The starting design is a helical minibinder of 85 residues, modelled against a UrcA family protein from Alphaproteobacteria, or possibly one domain of it. Every structure and every effect on binding described here is computed, not measured.

Target: MLVAAAVATSAVETWTAGDDGLTQRFAEDLRLATAAMTGPPLRATIAQIEPTSGGKWITTVTFRRAGRDIYVARCTRKERDLPQCAQRAAAAAERLLRKVR

Starting design: GLEEIIRRVRKVFKRGNRRKIVRITNVVAAYVEREEFEELMRLKRAFLRGELSAKKLAKVVVKLARKYITSPSRQAHLLSVLDSN

Predicted complex (target, then binder):
Amino acid sequence: MLVAAAVATSAVETWTAGDDGLTQRFAEDLRLATAAMTGPPLRATIAQIEPTSGGKWITTVTFRRAGRDIYVARCTRKERDLPQCAQRAAAAAERLLRKVR
Amino acid sequence: GLEEIIRRVRKVFKRGNRRKIVRITNVVAAYVEREEFEELMRLKRAFLRGELSAKKLAKVVVKLARKYITSPSRQAHLLSVLDSN
Repeated sequence: MLVAAAVATSAVETWTAGDDGLTQRFAEDLRLATAAMTGPPLRATIAQIEPTSGGKWITTVTFRRAGRDIYVARCTRKERDLPQCAQRAAAAAERLLRKVR
Repeated sequence: GLEEIIRRVRKVFKRGNRRKIVRITNVVAAYVEREEFEELMRLKRAFLRGELSAKKLAKVVVKLARKYITSPSRQAHLLSVLDSN
């Protein structure tokens, strides 16, 4: 039986290095924002989201291709605005996929 | 540079600050390859369950940090955790 799913395989493979809810939520946001992207494989490794002084949080997503870092997306926002960080990281992923070839 | 960062990492592991140990491990995990990532996550979980000593985890974390935390950007990331609270 064939499952009639939309294109499920994304060029962006996300790896999440944090077990906390904030990092897991961000990782899901990034997966959703990149789900339709196509191109050669791109790995996005999501570090645990860290607090800063001043009540903000730092997201760090490292994009790798063929074992090499090609871009690091860092974003600092209040917790409620972390979805903006996921959108910015997704925009970076899209640009990186367009640069291939 | 990197050897100073490594000394600070070892010091955190010697003190047994569990929260910082996990945070440092997660920073290093962000930069390794698939097999090393999976191994490091298993070891982190074993450490959190009391099944692996901080010393044994430190050995792997330091080895991987030397291999992968070589660029200024990656070093700055690890330093941000070392310098926090």

The binder lies across the target's strands and neighbouring loops. From helix 2, R23 pairs with target E50 and N26 hydrogen-bonds to target Q48. Y31 and the loop residue V32 make backbone hydrogen bonds to target R64, with V32 also reaching target R43, and E33 forms salt bridges with both arginines. From helix 3, R34 and F37 rest against target W15, while K44 and R45 pair with target D19. Helix 5 adds a salt bridge from binder R74 to target D69.

Each variant is compared with the reference, the best design up to that point. Replacements always refer to the binder.

## A30Y

What happens when A30, in helix 2 and just grazing target A17, T45 and A47, becomes tyrosine? Computed binding goes down, and the variant finds no reliable placement. The alanine faces the target at close range, so there is probably too little room for a ring.

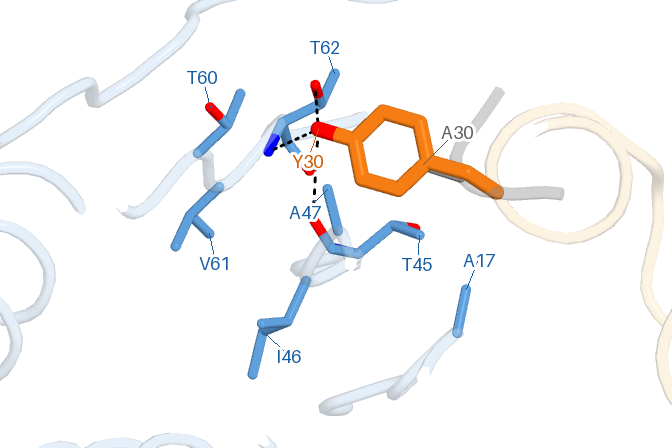
A30Y near target A17, T45, A47 and T62, with the old side chain gray, the new one orange and target residues blue. Dashes in these pictures mark polar contacts in a single prediction; the text goes by what most predictions agree on, which may be fewer bonds.

## A29L

Its neighbour A29 only brushes target A17 and T45, so how does leucine fare there? A29L is expected to enhance affinity greatly and becomes the reference. The leucine settles against target A17, which N26 leaves. The backbones of L29 and A30 now hydrogen-bond to target R43, A30 meets target T62, and K44 bonds to target Q48. A larger nonpolar side chain seems to fill a gap and seat the end of helix 2 more snugly.

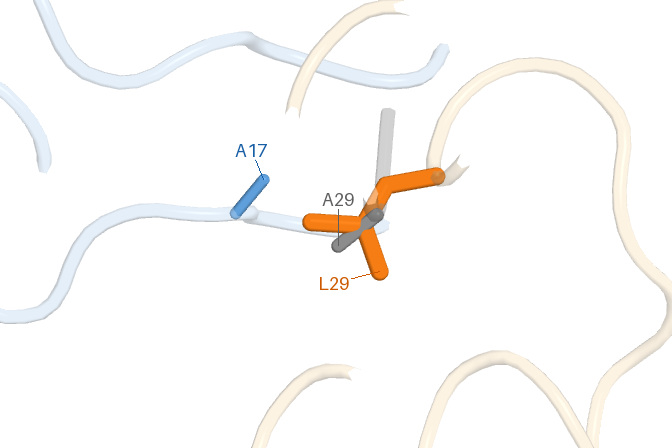
A29L beside target A17.

## N26W, F37V and L48V

N26 now leans on target A47, F37 covers target W15 and A17, and L48 in helix 3 skims target Q48. What do N26W, F37V and L48V do together? They are predicted to be very damaging, leaving the binding position uncertain. Tryptophan may crowd the target, or valine may be too short to stand in for F37, but the effects cannot be separated.

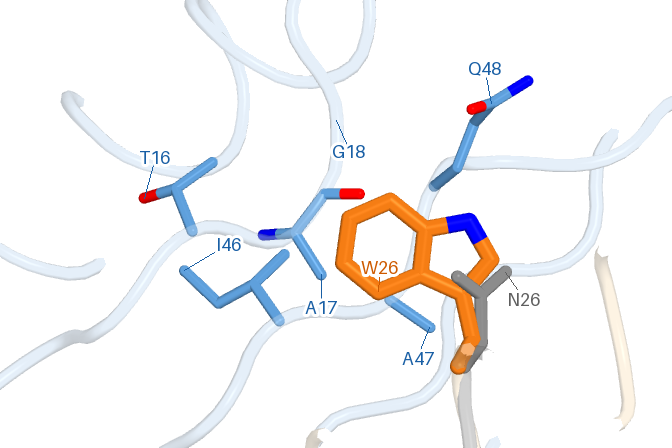
N26W near target A17, A47 and Q48, with the variant laid onto the earlier design's pose.

## L48K

What if L48, with its slight touch on target Q48, becomes lysine and nothing else changes? This variant is expected to be a much weaker binder. K48 forms a salt bridge with target D19, but L29 loses its backbone bond to target R43, F37 leaves target A17, and K44 lets go of target Q48. In this setting, the new charge pair may draw the binder away from more useful contacts.

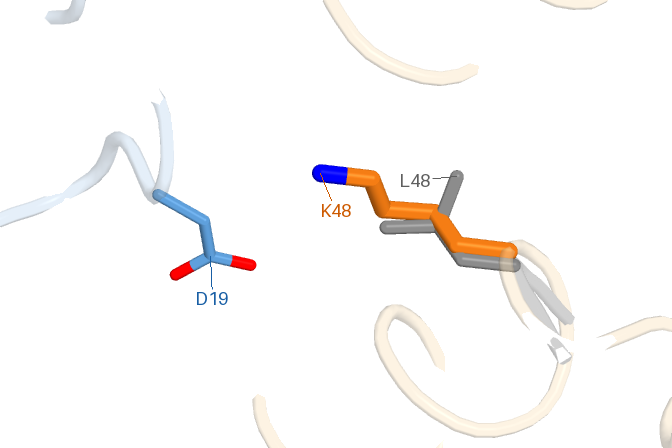
L48K and target D19, with the old binder laid onto the new pose.

## R19Q, V32P and R34H

Binder R19, in helix 2, sits at the fringe of target E50 and P51. V32 bonds through its backbone to target R43 and R64, and R34 pairs with target E13 while lying on W15. How do R19Q, V32P and R34H fare? Computed binding falls sharply, and no dependable complex emerges. Proline constrains the backbone and lacks an amide hydrogen, while histidine is shorter than arginine and mostly uncharged. Either could contribute.

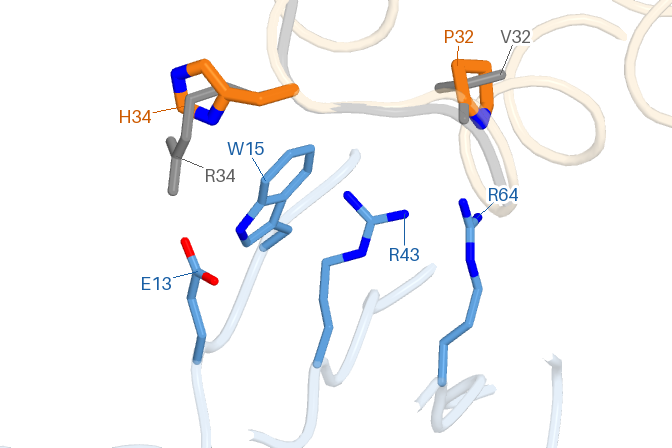
V32P and R34H with target E13, W15, R43 and R64.

## Y31F and E33L

Y31 rests on target T62 and bonds through its backbone to target R64, which also pairs with E33. What follows from Y31F with E33L? The pair is predicted to be highly damaging, and the model cannot place the binder with confidence. A hydroxyl and a negative charge disappear together, possibly leaving this arginine-rich surface short of polar partners.

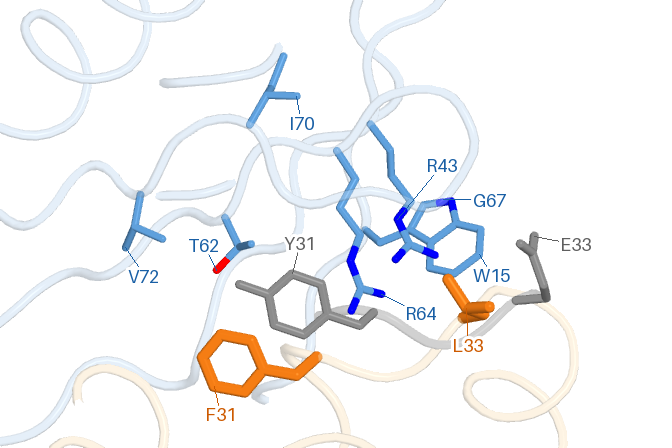
Y31F and E33L among target R43, T62 and R64.

## K14R

K14, in helix 1, makes no lasting contact with the target. Does arginine change anything? K14R is predicted to be tolerated, with no real gain, and is not kept. The arginine preserves the charge and likewise stays clear of the interface.

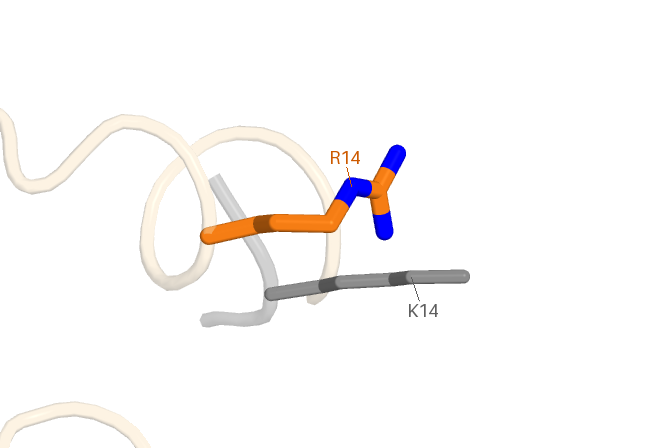
K14R, with no target residue close enough to be drawn.

## A30N, R34P and V60F

A30 fits against target T45 and T62 and bonds to R43, R34 engages target E13 and W15, and V60 in helix 4 lies outside the interface. What comes of A30N, R34P and V60F? They are expected to reduce affinity severely, with no trustworthy pose. Asparagine may crowd a tight site, proline removes a salt bridge and may distort helix 3, and phenylalanine could disturb the binder's own fold.

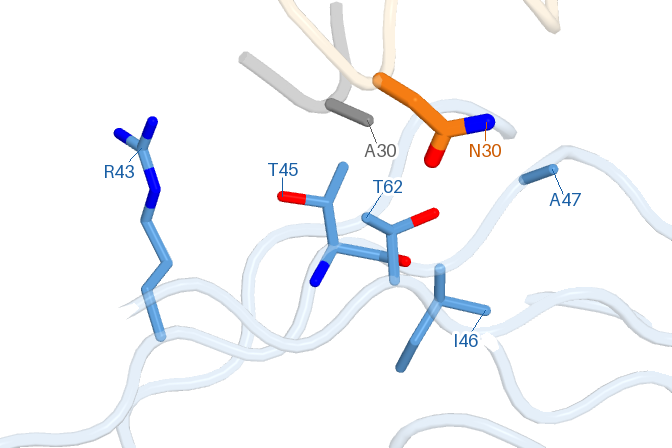
A30N near target R43, T45 and T62.

## V32E and R34K

V32 holds target R43 and R64 through its backbone, and R34 spans target E13 and W15. What is the effect of V32E with R34K? Computed binding goes down. E32 keeps the backbone bonds, and K34 still lies on target W15 but loses the salt bridge to E13. L29 and A30 also lose their bonds to target R43, despite gains by N26 and K44. Lysine may be an imperfect substitute for arginine's longer, flat-tipped side chain, though V32E could share the blame.

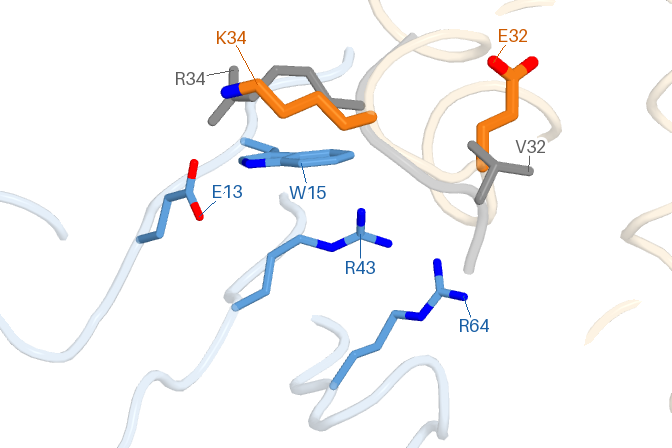
V32E and R34K with target E13, W15, R43 and R64.

## V32H and F37K

How does the design respond to V32H, at the backbone link to target R43 and R64, along with F37K, at the ring covering target W15 and A17? The variant is expected to be a far weaker binder, and its position is unresolved. Putting a charge on that nonpolar patch is a plausible cause, although the histidine's share is unknown.

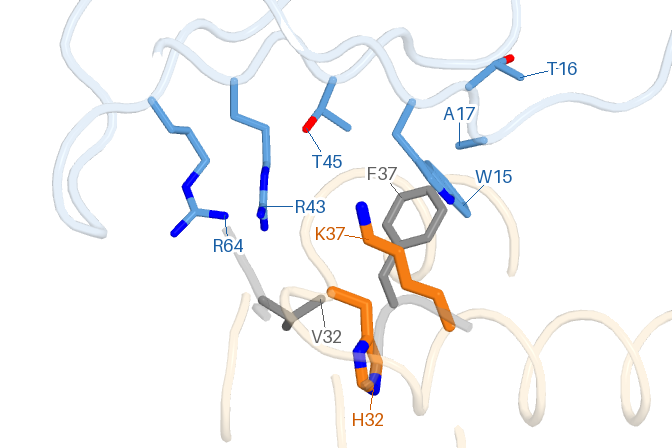
F37K and V32H near target W15, A17, R43 and R64.

## T25V and F47W

Neither T25 in helix 2 nor F47 in helix 3 keeps in touch with the target. Do T25V and F47W matter? Together they are predicted to be advantageous, and this variant becomes the reference. The new residues also stay off the target, so contacts do not explain the gain. Better packing within the binder is one possibility.

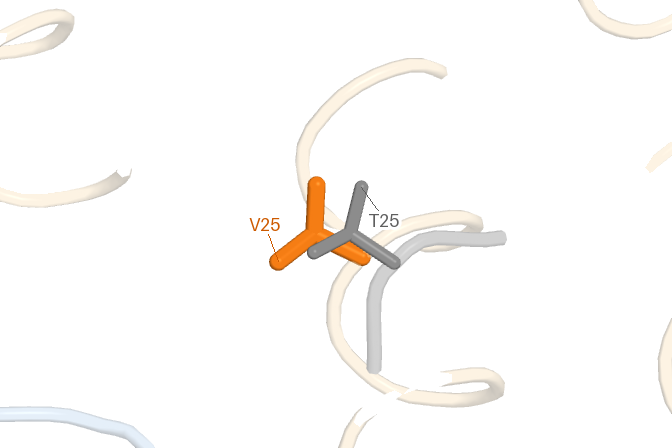
T25V, with no target residue near enough to be drawn.

## R18P, L48K and A54S

In this reference, R18 in helix 2, L48 in helix 3 and A54 in helix 4 all lack a persistent target contact. What do R18P, L48K and A54S bring? Computed binding is about the same, and none is kept. K48 hydrogen-bonds to target Q48, a different partner from its earlier D19, while P18 and S54 remain outside the interface.

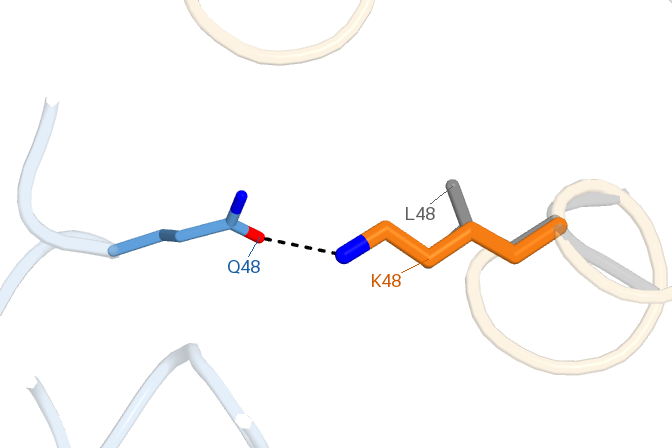
L48K beside target Q48.

## K14R with V25 and W47

K14 is still away from the target, so how does K14R behave on this reference? It is predicted to be neutral and is left out. Arginine again finds no regular partner on the target.

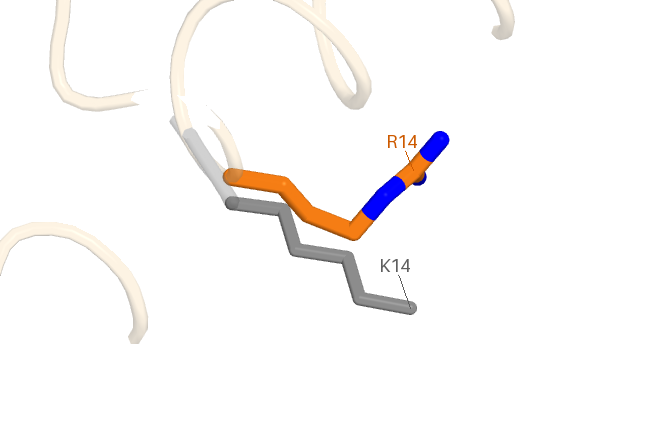
K14R, with no target residue within drawing range.

## A30N, Y31F and K44Y

A30 sits against target T45 and T62, Y31 touches target T62 and D69 and bonds to R64, and K44 bonds to target Q48 and the backbone of A17. What happens with A30N, Y31F and K44Y? They are expected to reduce affinity greatly. N30 keeps its contacts and adds a backbone bond to target R64, but F31 only grazes the target's arginines, and Y44 retains just the bond to Q48. Binder F37 leaves target A17, and helix 5 loses its hold on target D69 and V72. The damage appears spread across the interface.

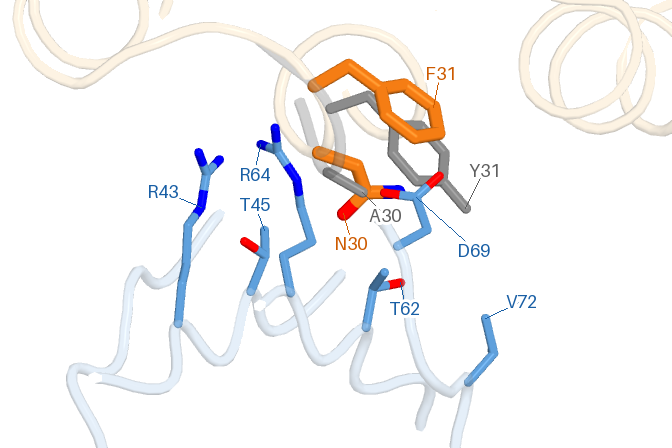
A30N and Y31F near target R43, T45, T62, R64 and D69.

## L29E

L29 lies against target A17 and bonds through its backbone to target R43. How does glutamate do in its place? Computed binding drops steeply. E29 makes only glancing contact with target A17 and T45, and the backbone bond is gone. Alongside the alanine and leucine results, this suggests that the site rewards nonpolar bulk, since length with a charge does not serve.

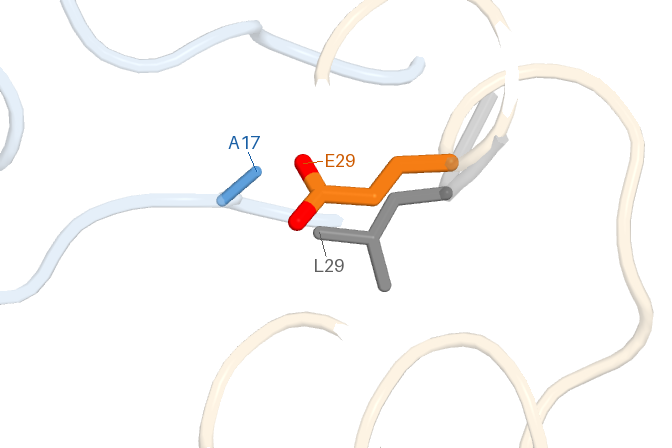
L29E beside target A17.

## A30N and F37Q

A30 nestles against target T45 and T62, and F37 covers target W15 and A17. What do A30N and F37Q do as a pair? They are predicted to be strongly damaging. N30 finds hydrogen bonds to target T62 and R64, and E33 gains a salt bridge to target R43. However, Q37 loses target W15, positions 29 and 30 lose their backbone bonds to R43, and N26 parts from target A47 and Q48. The added polar contacts apparently cannot make up for the original fit.

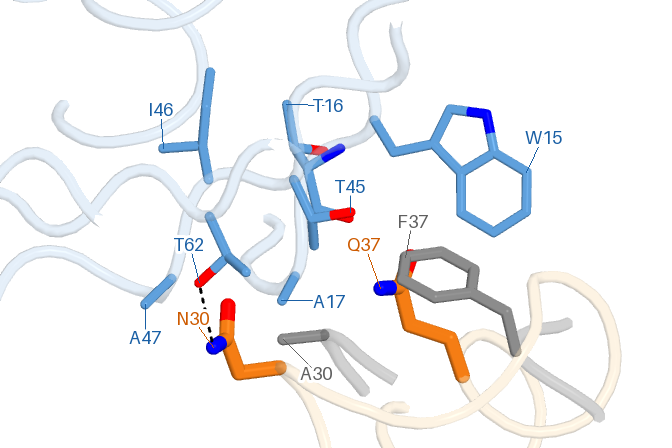
A30N and F37Q near target W15, A17, T45, A47 and T62.

## R18P and L48K

With R18 and L48 both clear of the target, what do R18P and L48K do without A54S? They are predicted to be tolerated, with little change, and the reference stays. K48 again bonds to target Q48, while binder H77 slips off target V72. The extra hydrogen bond brings no evident net benefit.

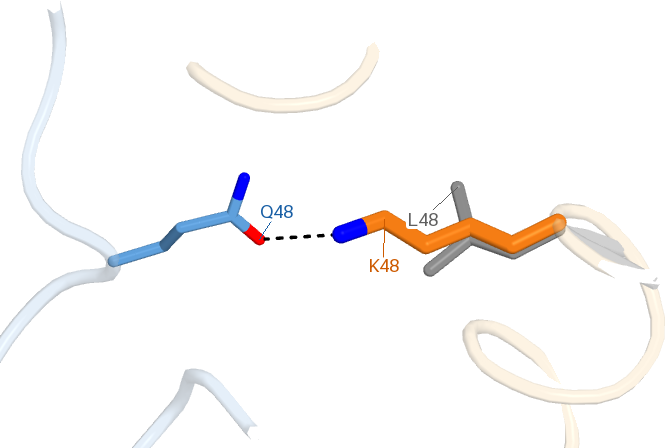
L48K next to target Q48.

## L48K, A54S and Y68F

Like L48 and A54, Y68 in helix 4 has no regular contact with the target. How do L48K, A54S and Y68F combine? This variant is expected to be a stronger binder, and it becomes the reference. K48 bonds to target Q48 and V32 regains a backbone bond to target R64, while S54 and F68 stay off the interface. It is tempting to credit Y68F, but the similar variants also carried R18P, so no single replacement is isolated.

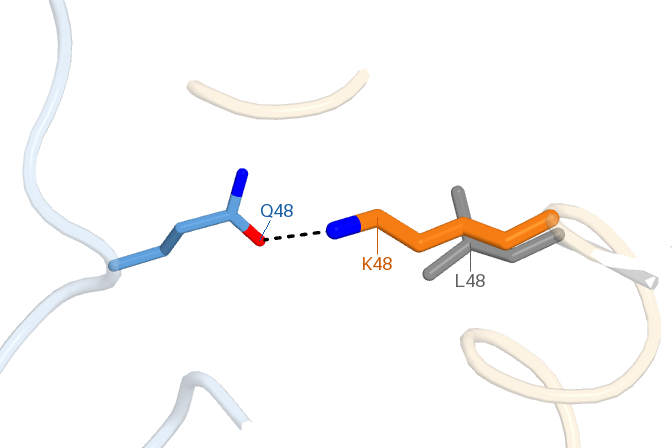
L48K with target Q48.

## E33F and R45S

E33 forms a salt bridge with target R64, and R45 lies along target D19 and pairs with it. What is the result of E33F with R45S? Computed binding goes down a long way, and the binder shifts. F33 leans on target R64 and G67, S45 loses touch with the target, and V22 and R23 leave target Q48 and E50. N26 and A30 find other contacts, but these probably cannot replace the lost charge pairs.

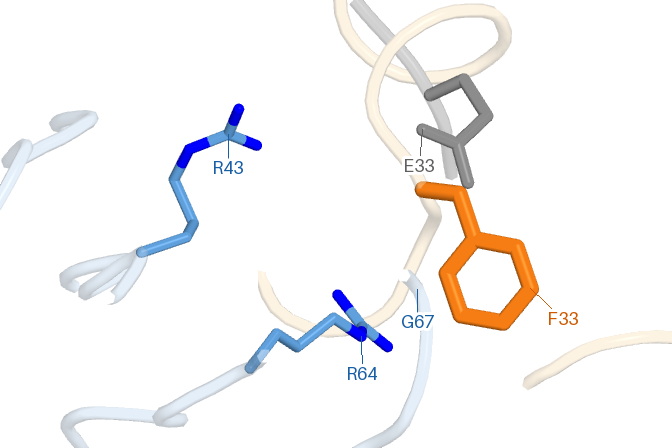
E33F near target R43, R64 and G67.

## What this target wants

The best design overall carries T25V, A29L, F47W, L48K, A54S and Y68F. It is expected to be a much stronger binder than the start, and its interface is modelled with confidence.

Final design: GLEEIIRRVRKVFKRGNRRKIVRIVNVVLAYVEREEFEELMRLKRAWKRGELSSKKLAKVVVKLARKFITSPSRQAHLLSVLDSN

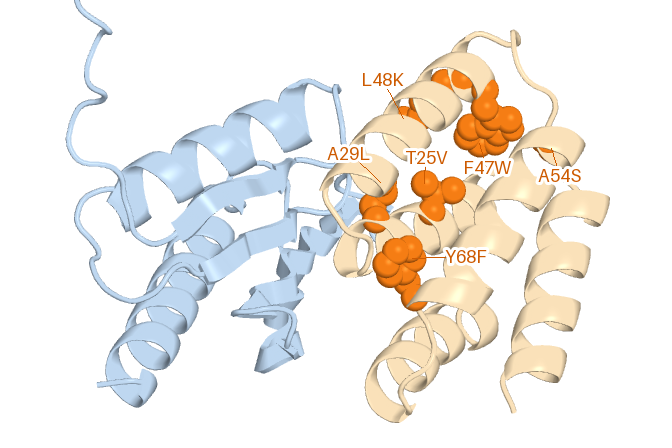
The whole final complex, with the target pale blue, the binder pale orange and side chains that differ from the start as orange spheres.

The predictions favor nonpolar cover for target A17 and W15, supplied by binder L29, F37 and M41. The clearest evidence is at position 29, where leucine far outperforms both alanine and glutamate. Beside it they favor a small residue at 30 and a stretch from 29 to 32 whose backbone can hydrogen-bond to target R43 and R64.

Around this centre, the favored designs keep Y31 against target T62 and D69 and match charges: E33 with target R64, R34 with target E13, R45 with target D19, and binder R74 with target D69. N26, K44 and K48 offer hydrogen bonds to target Q48, though the predicted effect of K48 depends on the rest of the binder. Much of this evidence comes from combined replacements, so individual roles are less certain.

The predictions argue against bulk at 30, charge at 29, a small or polar residue at 37, proline at 32 or 34, and trading away the established salt bridges. They also suggest that positions off the interface are worth exploring, and that a new hydrogen bond or salt bridge is of little use if the central contacts loosen.